User: The binder, a nanobody, covers a mostly helical patch and an adjoining loop on the XisI protein from Cyanophyceae.

Target: MDTQLKYQGIIKTVLQNHANYRATLPDGYTSQVIFDDERGHYLVLDFGWSGNKYLHATPIHLSLVVDKVWIQCDETEEGIATDLMEAGIPKEDIVLGFRYPKIRKYTGFAVAAPVPPFLDLAPSSIPIVTTIGLKLKHRLQL

Starting binder: QVQLQESGGGLVQPGGSLRLSCAASGTDLSLAISGWYRQAPGKERELVASIFFRGRTKYAESVEGRFTISRDNVKNTLYLQMNSLKPEDTAMYYCRDFNYNSWGQGTQVTVSS

The two are predicted to dock like this:
């Protein structure tokens, strides 16, 4: 059984559904998917003009690394992890990539594989900046 | 090929109820976001209810509290329970599958005083 091919299919299905739904929102922004199987990156991208306001945002970014799905960005109300699990990716194969590595063990989701000994980095010396002030555009929801 | 078949529309008095059905084939509704749209004469099609993978639902403000979207994964069928119907609910109702961006043929709902 090729887990990577299975997870790629699930990811594409989930993200395509979200992009298609978001494209129907009355704010008029474009919503599209970008899939890169070679590099294991999968995106929903929102962009364009609504009236006099411009948007460029990546509300969902997933990466697939060694049979684990990393959630790098998730702006969905219910959480994209819920959709991935319902579609068949077990919780132990989902990593909350936007969480600092040291705290992932408290999330109930997977932690990444250990870094090889020769590449072991100081785990807490780098500030966490990626989750602060999620001031990304609020899209109208139905 | 994806096919969506709506049914359950009809003529009803104000305050009445209807349940719309959308039978799907060629797509698995349990693995899709789905929704109900409506289109009144001379107006654009509008989303009135949506249901997500885990069954979370969203409603247009004009129908919230009166309409309920649901899904039967065994029958692969989407439903819209419409209660407390008003004349302004008169429209052609369409189901939509966001996996393939498919539409049904529509079912007419007419609420007459």
């Amino acid at each position: 059984m090729d887990t990577q091919l299975k997870y790629q299919g699930i990811i594409k299905t989930v993200l395509q559904n979200h992009a298609n739904y978001r494209a129907t929102l009355p704010d008029g922004y474009t919503s599209q998917v970008i899939f890169d199987d070679e590099r294991g990156h999968y995106l929903v991208l929102d962009f364009g003009w609504s009236g006099n306001k411009y948007l460029h945002a990546t509300p969902i970014h997933l990466s697939l690394v060694v049979d684990k799905v990393w959630i790098q960005c998730d702006e969905t109300e219910e959480g994209i992890a819920t959709d991935l699990m319902e579609a068949g990716i077990p919780k132990e194969d989902i990593v909350l990539g936007f969480r600092y590595p040291k705290i992932r063990k408290y999330t109930g989701f997977a932690v990444a594989a250990p870094v090889p000994p020769f590449l072991d980095l100081a785990p807490s010396s780098i500030p966490i900046v990626t989750t602060i002030g999620l001031k990304l555009k609020h899209r109208l929801q139905l | 090929q994806v096919q969506l078949q709506e049914s359950g529309g009809g003529l009803v008095q104000p305050g009445g109820s209807l349940r719309l059905s959308c039978a799907a084939s060629g797509t698995d509704l349990s693995l899709a976001i789905s929704g109900w749209y409506r289109q009144a004469p001379g107006k654009e099609r509008e989303l009135v209810a949506s249901i997500f993978f885990r069954g979370r639902t969203k409603y247009a403000e004009s129908v919230e509290g009166r309409f309920t979207i649901s899904r039967d994964n065994v029958k692969n069928t989407l439903y819209l329970q419409m209660n407390s119907l008003k004349p302004e609910d008169t429209a052609m109702y369409y189901c939509r599958d966001f996996n393939y961006n498919s539409w049904g043929q529509g079912t007419q709902v007419t609420v007459s005083s």

Numbering runs sequentially along each chain, not by an antibody scheme. How does the binder sit?

Advisor: Its CDR1 and CDR3 lie along the target helix bearing Asn17, Asn20 and Tyr21, while CDR2 also reaches the acidic stretch from target Glu77 to Glu86. All structures and binding effects here are computed, not measured. Each candidate alters the incumbent, the best binder so far.

User: After p.Phe98Trp in CDR3, how well does it bind?

Advisor: Probably far less well. Binder Phe98 rests against target Asn20 and Tyr21, with a backbone hydrogen bond to Asn20. Tryptophan yields no reliable pose, perhaps because its larger ring does not fit.

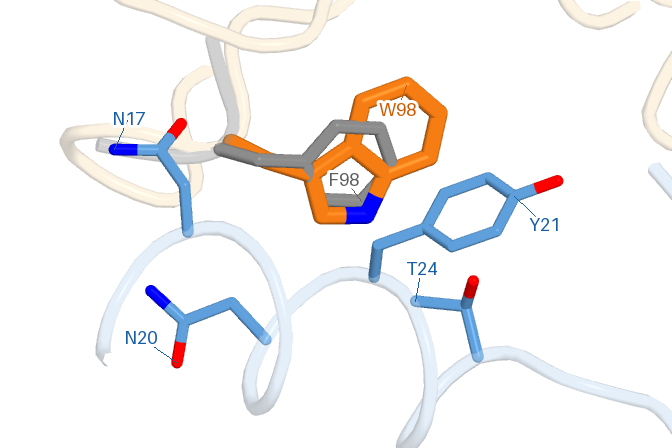
The p.Phe98Trp swap near target Asn17, Asn20, Tyr21 and Thr24, with the old side chain gray, the new one orange and target residues blue. Here and below, any dashes link polar atoms that lie close in one sampled model; the description keeps to bonds found in a majority of the models.

User: Does p.Arg54Tyr with p.Asn99Trp retain, exceed or fall short of the incumbent's binding?

Advisor: It is predicted to fall far short. Binder Arg54, in CDR2, lies against target Thr82, and binder Asn99, in CDR3, hydrogen-bonds to target Asn17. With bulky aromatics at both, the binder cannot be placed with confidence, and either could be responsible.

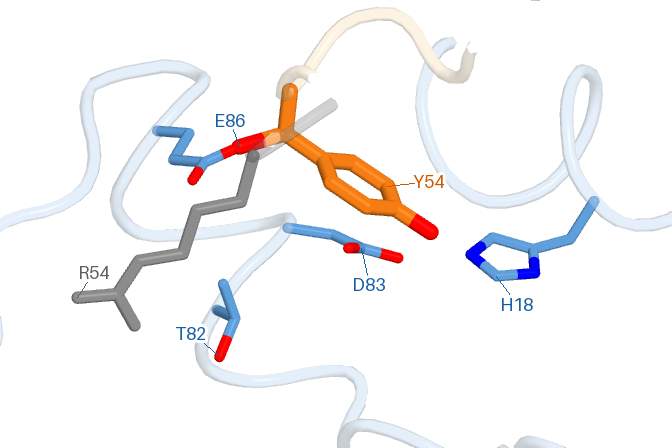
The p.Arg54Tyr swap near target Thr82, Asp83 and Glu86.

User: Does p.Phe53Tyr with p.Asn101Thr make the association less stable?

Advisor: Yes, much less stable in the prediction. Binder Phe53, in CDR2, sits among target Val14, Asn17, Asp83 and Glu86, while binder Asn101, in CDR3, hydrogen-bonds to target Asn20. No dependable pose emerges. The added hydroxyl may crowd its site, or threonine may be too short to keep the bond.

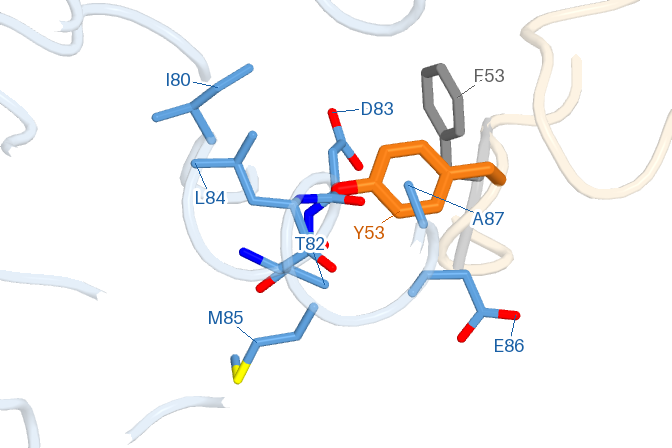
The p.Phe53Tyr swap, overlaid on the earlier design's pose, near target Thr82, Asp83, Glu86 and Ala87.

User: What would you anticipate from p.Phe53Leu alone?

Advisor: A decline in predicted binding. Of the ring's target neighbours, leucine keeps only Asp83, losing Val14, Asn17 and Glu86. Binder Leu31 gains a backbone hydrogen bond to target Asn17, apparently too little to compensate.

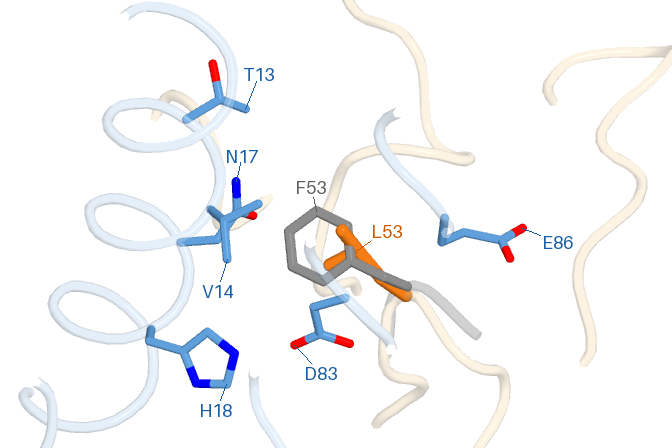
The p.Phe53Leu swap near target Val14, Asn17, Asp83 and Glu86.

User: True or false: the candidate with p.Ser34Thr and p.Lys58Asn binds about as well as the incumbent.

Advisor: False; it is predicted to bind better, and both swaps carry forward. Binder position 58, in CDR2, trades a salt bridge with target Glu77 for a hydrogen bond to target Tyr21. Position 34, in CDR1, has no lasting target contact either way, but threonine could help indirectly, so the credit stays shared.

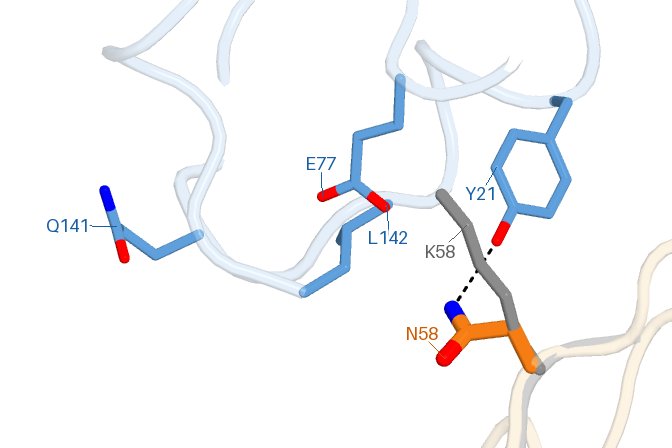
The p.Lys58Asn swap near target Tyr21 and Glu77.

User: How well does it bind after p.Arg54Ser and p.Asn99Leu?

Advisor: Probably far better, and this becomes the incumbent. Binder Leu99 gives up asparagine's side-chain hydrogen bond but spreads across target Thr13, Gln16 and Asn17, with backbone hydrogen bonds to Asn17 and Asn20. Leucine plausibly suits the carbon-rich parts of these polar side chains. Binder Ser54 only grazes target Thr82, Asp83 and Glu86, where arginine leans on Thr82 and Glu86. This candidate cannot separate the two effects.

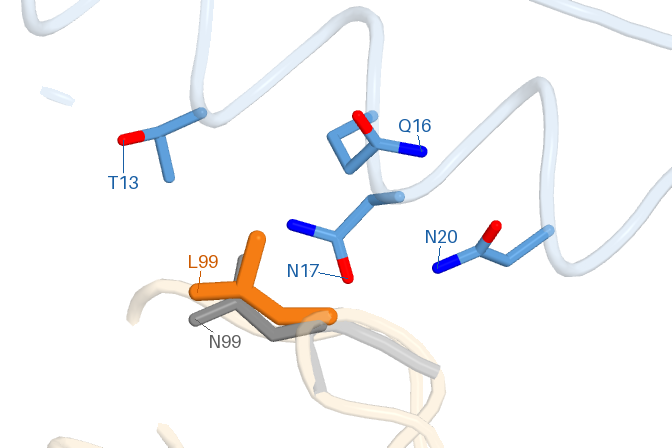
The p.Asn99Leu swap near target Thr13, Gln16, Asn17 and Asn20.

User: Does p.Ser50Tyr with p.Arg96Asn retain, exceed or fall short of the incumbent's binding?

Advisor: It falls far short in the model. In CDR2, binder Tyr50 stacks up against target Tyr21 and hydrogen-bonds to it, where serine only brushes it. In CDR3, binder position 96 loses its faint touch on target Thr24, and Asn101 no longer rests on target Asn20. These contacts hardly explain so large a drop.

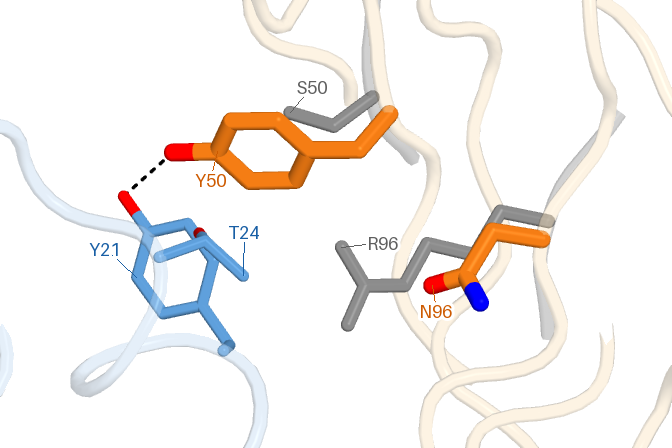
The p.Ser50Tyr and p.Arg96Asn swaps near target Tyr21 and Thr24.

User: Does p.Phe53Ile make the association less stable?

Advisor: No, it is predicted to become more stable, and the swap is kept. Binder Ile53 holds on to target Val14, Asp83 and Glu86, releases Asn17 and Ala87, and adds a backbone hydrogen bond to Asp83. Binder Ser54 forms one to Asp83 too, while binder Leu47 and Ser50 engage target Tyr21, though binder Arg56 loses its salt bridge with target Glu78. The compact side chain may let CDR2 settle closer.

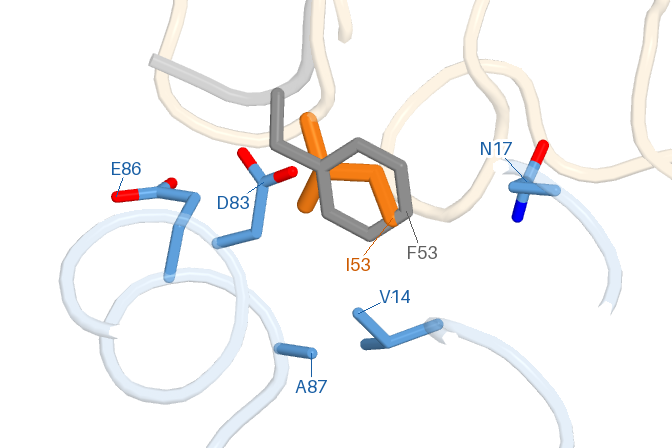
The p.Phe53Ile swap near target Val14, Asp83 and Glu86.

User: What would you expect from p.Phe98Leu?

Advisor: A large decline in predicted binding. Binder Leu98 keeps the contacts with target Asn20 and Tyr21 but misses Thr24, which phenylalanine now reaches. Binder Leu47 and Ser50 also lose hold of Tyr21, suggesting that the ring supports the whole cluster.

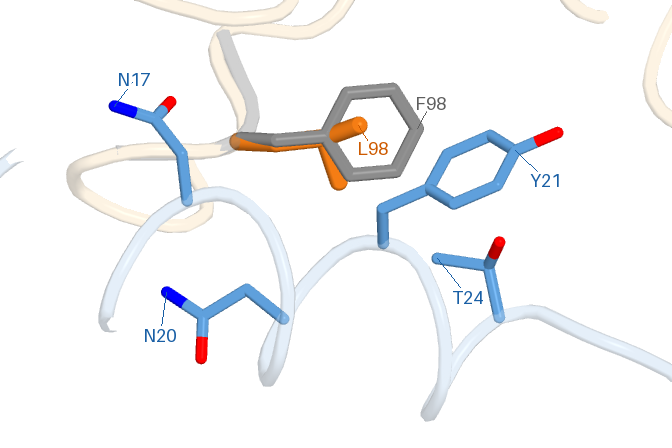
The p.Phe98Leu swap near target Asn20, Tyr21 and Thr24.

User: True or false: p.Ile53Leu with p.Asn58Lys binds about as well as the incumbent.

Advisor: True, as computed, so the incumbent stays. Binder Leu53 loses target Val14 but keeps Asp83 and Glu86. Binder Lys58 replaces asparagine's hydrogen bond, now to target Glu78, with salt bridges to Glu77 and Glu78. Binder Ser50 loses its bond to target Tyr21, and Ser54 its close fit against Asp83. Gains and losses may cancel.

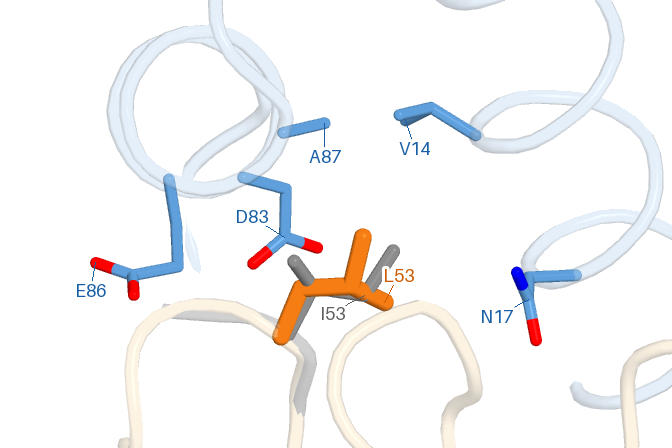
The p.Ile53Leu swap near target Val14, Asp83 and Glu86.

User: After p.Arg56Tyr and p.Phe98Tyr, how well does it bind?

Advisor: Probably far less well, with no trustworthy pose. Binder Arg56, in CDR2, lies along target Glu78 and hydrogen-bonds to its backbone. Tyrosine there removes a positive charge beside acidic residues, while at binder position 98 it adds a hydroxyl to a seemingly exacting site. Either could do the damage.

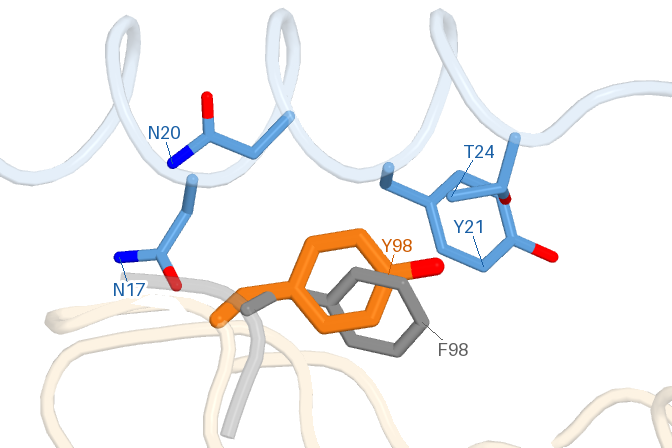
The p.Phe98Tyr swap, overlaid on the earlier design's pose, near target Asn20, Tyr21 and Thr24.

User: Does p.Ser54Arg with p.Leu99Ile retain, exceed or fall short of the incumbent's binding?

Advisor: It is expected to fall far short. Binder Arg54 keeps target Thr82 but loses serine's backbone and side-chain hydrogen bonds to Asp83. Binder Ile99 loses target Gln16 and the backbone bond to Asn17. The binder shifts, with its Leu47 and Ser50 leaving target Tyr21 and its Phe52 leaving target His18.

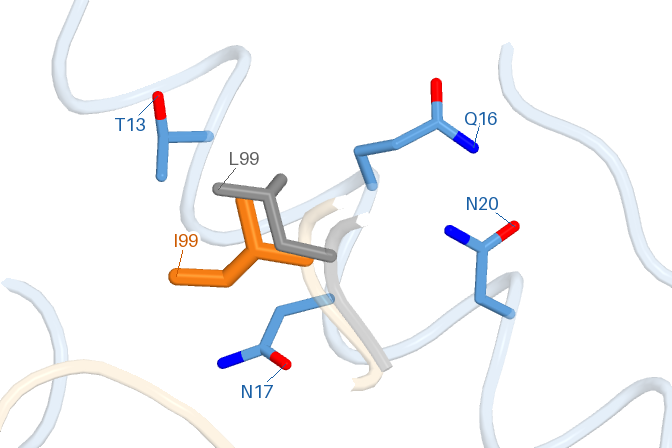
The p.Leu99Ile swap near target Thr13, Gln16, Asn17 and Asn20.

User: Does p.Ser54Arg by itself make the association less stable?

Advisor: Yes, in the prediction, though less severely. Binder Arg54 lies against target Glu78 and Thr82 without bonding to Asp83. Binder Leu47 and Ser50 again lose target Tyr21, and Arg56 loses its bond to the Glu78 backbone. A small hydrogen-bonding residue seems to matter more here than opposite charge. The milder drop also suggests that Ile99 carries its own cost, perhaps from branching close to the backbone.

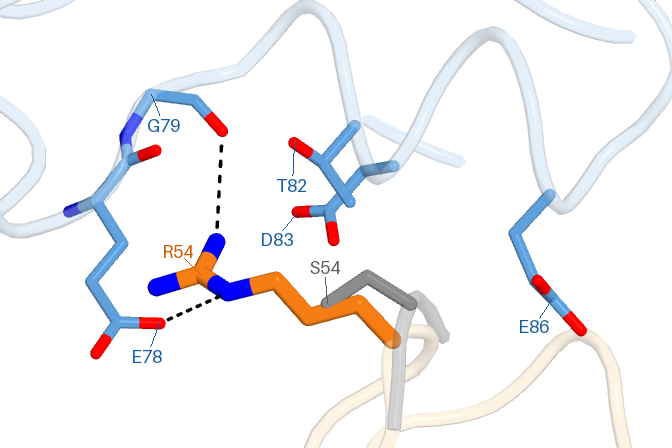
The p.Ser54Arg swap near target Glu78, Thr82 and Asp83.

User: What would you anticipate from p.Ala32Leu with p.Ser54Tyr?

Advisor: A decline in modelled binding. Binder position 32, in CDR1, only skims target Asn17 either way. Binder Tyr54 keeps target Thr82 and the backbone bond to Asp83, but loses the side-chain bond. Binder Arg56 trades its bond to target Glu78 for a salt bridge with Glu77, and Leu99 loses its backbone bond to Asn17. This fits a preference for serine at 54, although Leu32 may contribute.

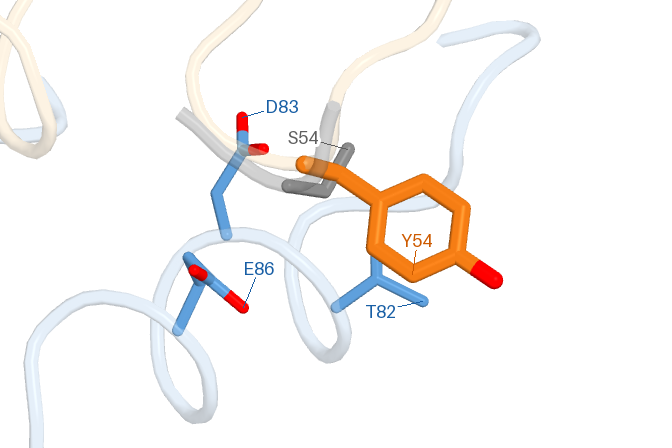
The p.Ser54Tyr swap near target Thr82, Asp83 and Glu86.

User: True or false: p.Leu31Ile with p.Arg56Glu binds about as well as the incumbent.

Advisor: False; it is predicted to bind far worse, with no convincing pose. Binder Leu31, in CDR1, touches target Ala87 and makes a backbone hydrogen bond to Asn17. Binder Glu56 would bring negative charge toward target Glu78, so repulsion is plausible, but Ile31 cannot be cleared.

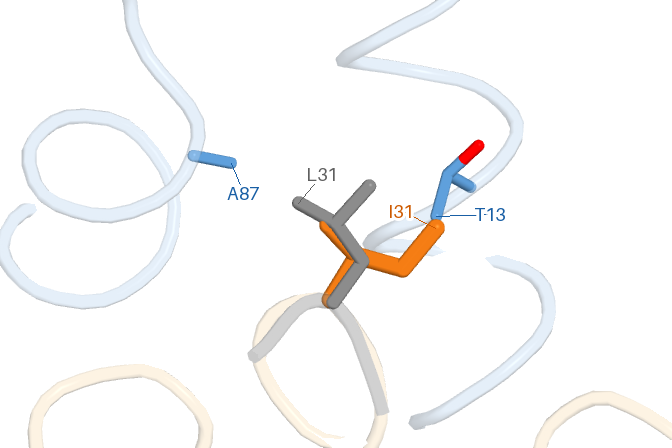
The p.Leu31Ile swap, overlaid on the earlier design's pose, near target Thr13 and Ala87.

User: How well does it bind after p.Phe98Ile?

Advisor: Probably far less well, and the model finds no secure placement. Isoleucine is hydrophobic but presumably cannot replace the flat ring that spans target Asn20, Tyr21 and Thr24.

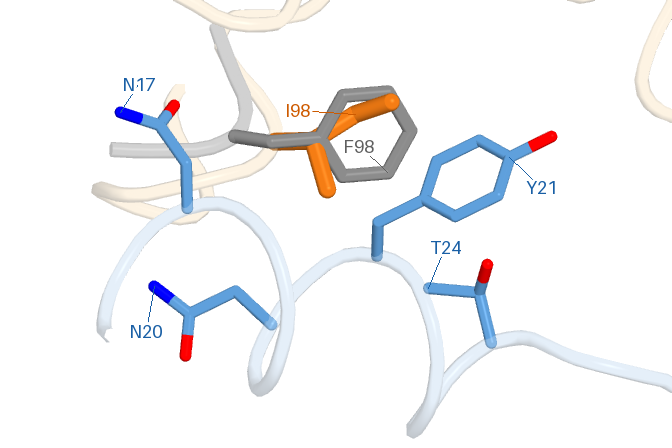
The p.Phe98Ile swap near target Asn20, Tyr21 and Thr24.

User: Which design comes out best, and what does this target want?

Advisor: The incumbent with p.Ser34Thr, p.Phe53Ile, p.Arg54Ser, p.Lys58Asn and p.Asn99Leu is predicted to bind far better than the start, with a confidently modelled interface.

Final binder: QVQLQESGGGLVQPGGSLRLSCAASGTDLSLAITGWYRQAPGKERELVASIFISGRTNYAESVEGRFTISRDNVKNTLYLQMNSLKPEDTAMYYCRDFLYNSWGQGTQVTVSS

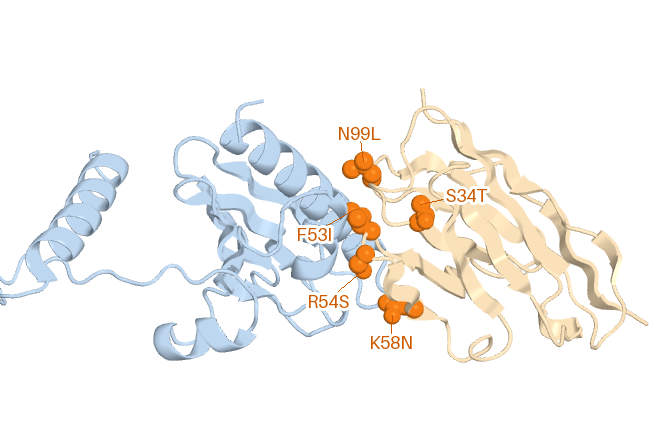
The whole final complex, with the target pale blue, the binder pale orange and side chains that differ from the start as orange spheres.

Along the target helix from Thr13 to Thr24, the predictions favor hydrophobic side chains backed by backbone hydrogen bonds: phenylalanine at binder position 98 and leucine at 99. Binder Ile33, Leu47, Ser50 and Phe52 complete the cluster around target Tyr21. At target Asp83 they favor a compact Ile53 beside a small, hydrogen-bonding Ser54. Near target Glu78 they favor keeping Arg56, though it is only changed in paired swaps, while position 58 appears to tolerate asparagine or lysine.

They disfavor every replacement tried for Phe98, bulky residues at 54 and, less certainly, isoleucine or tryptophan at 99 and negative charge at 56.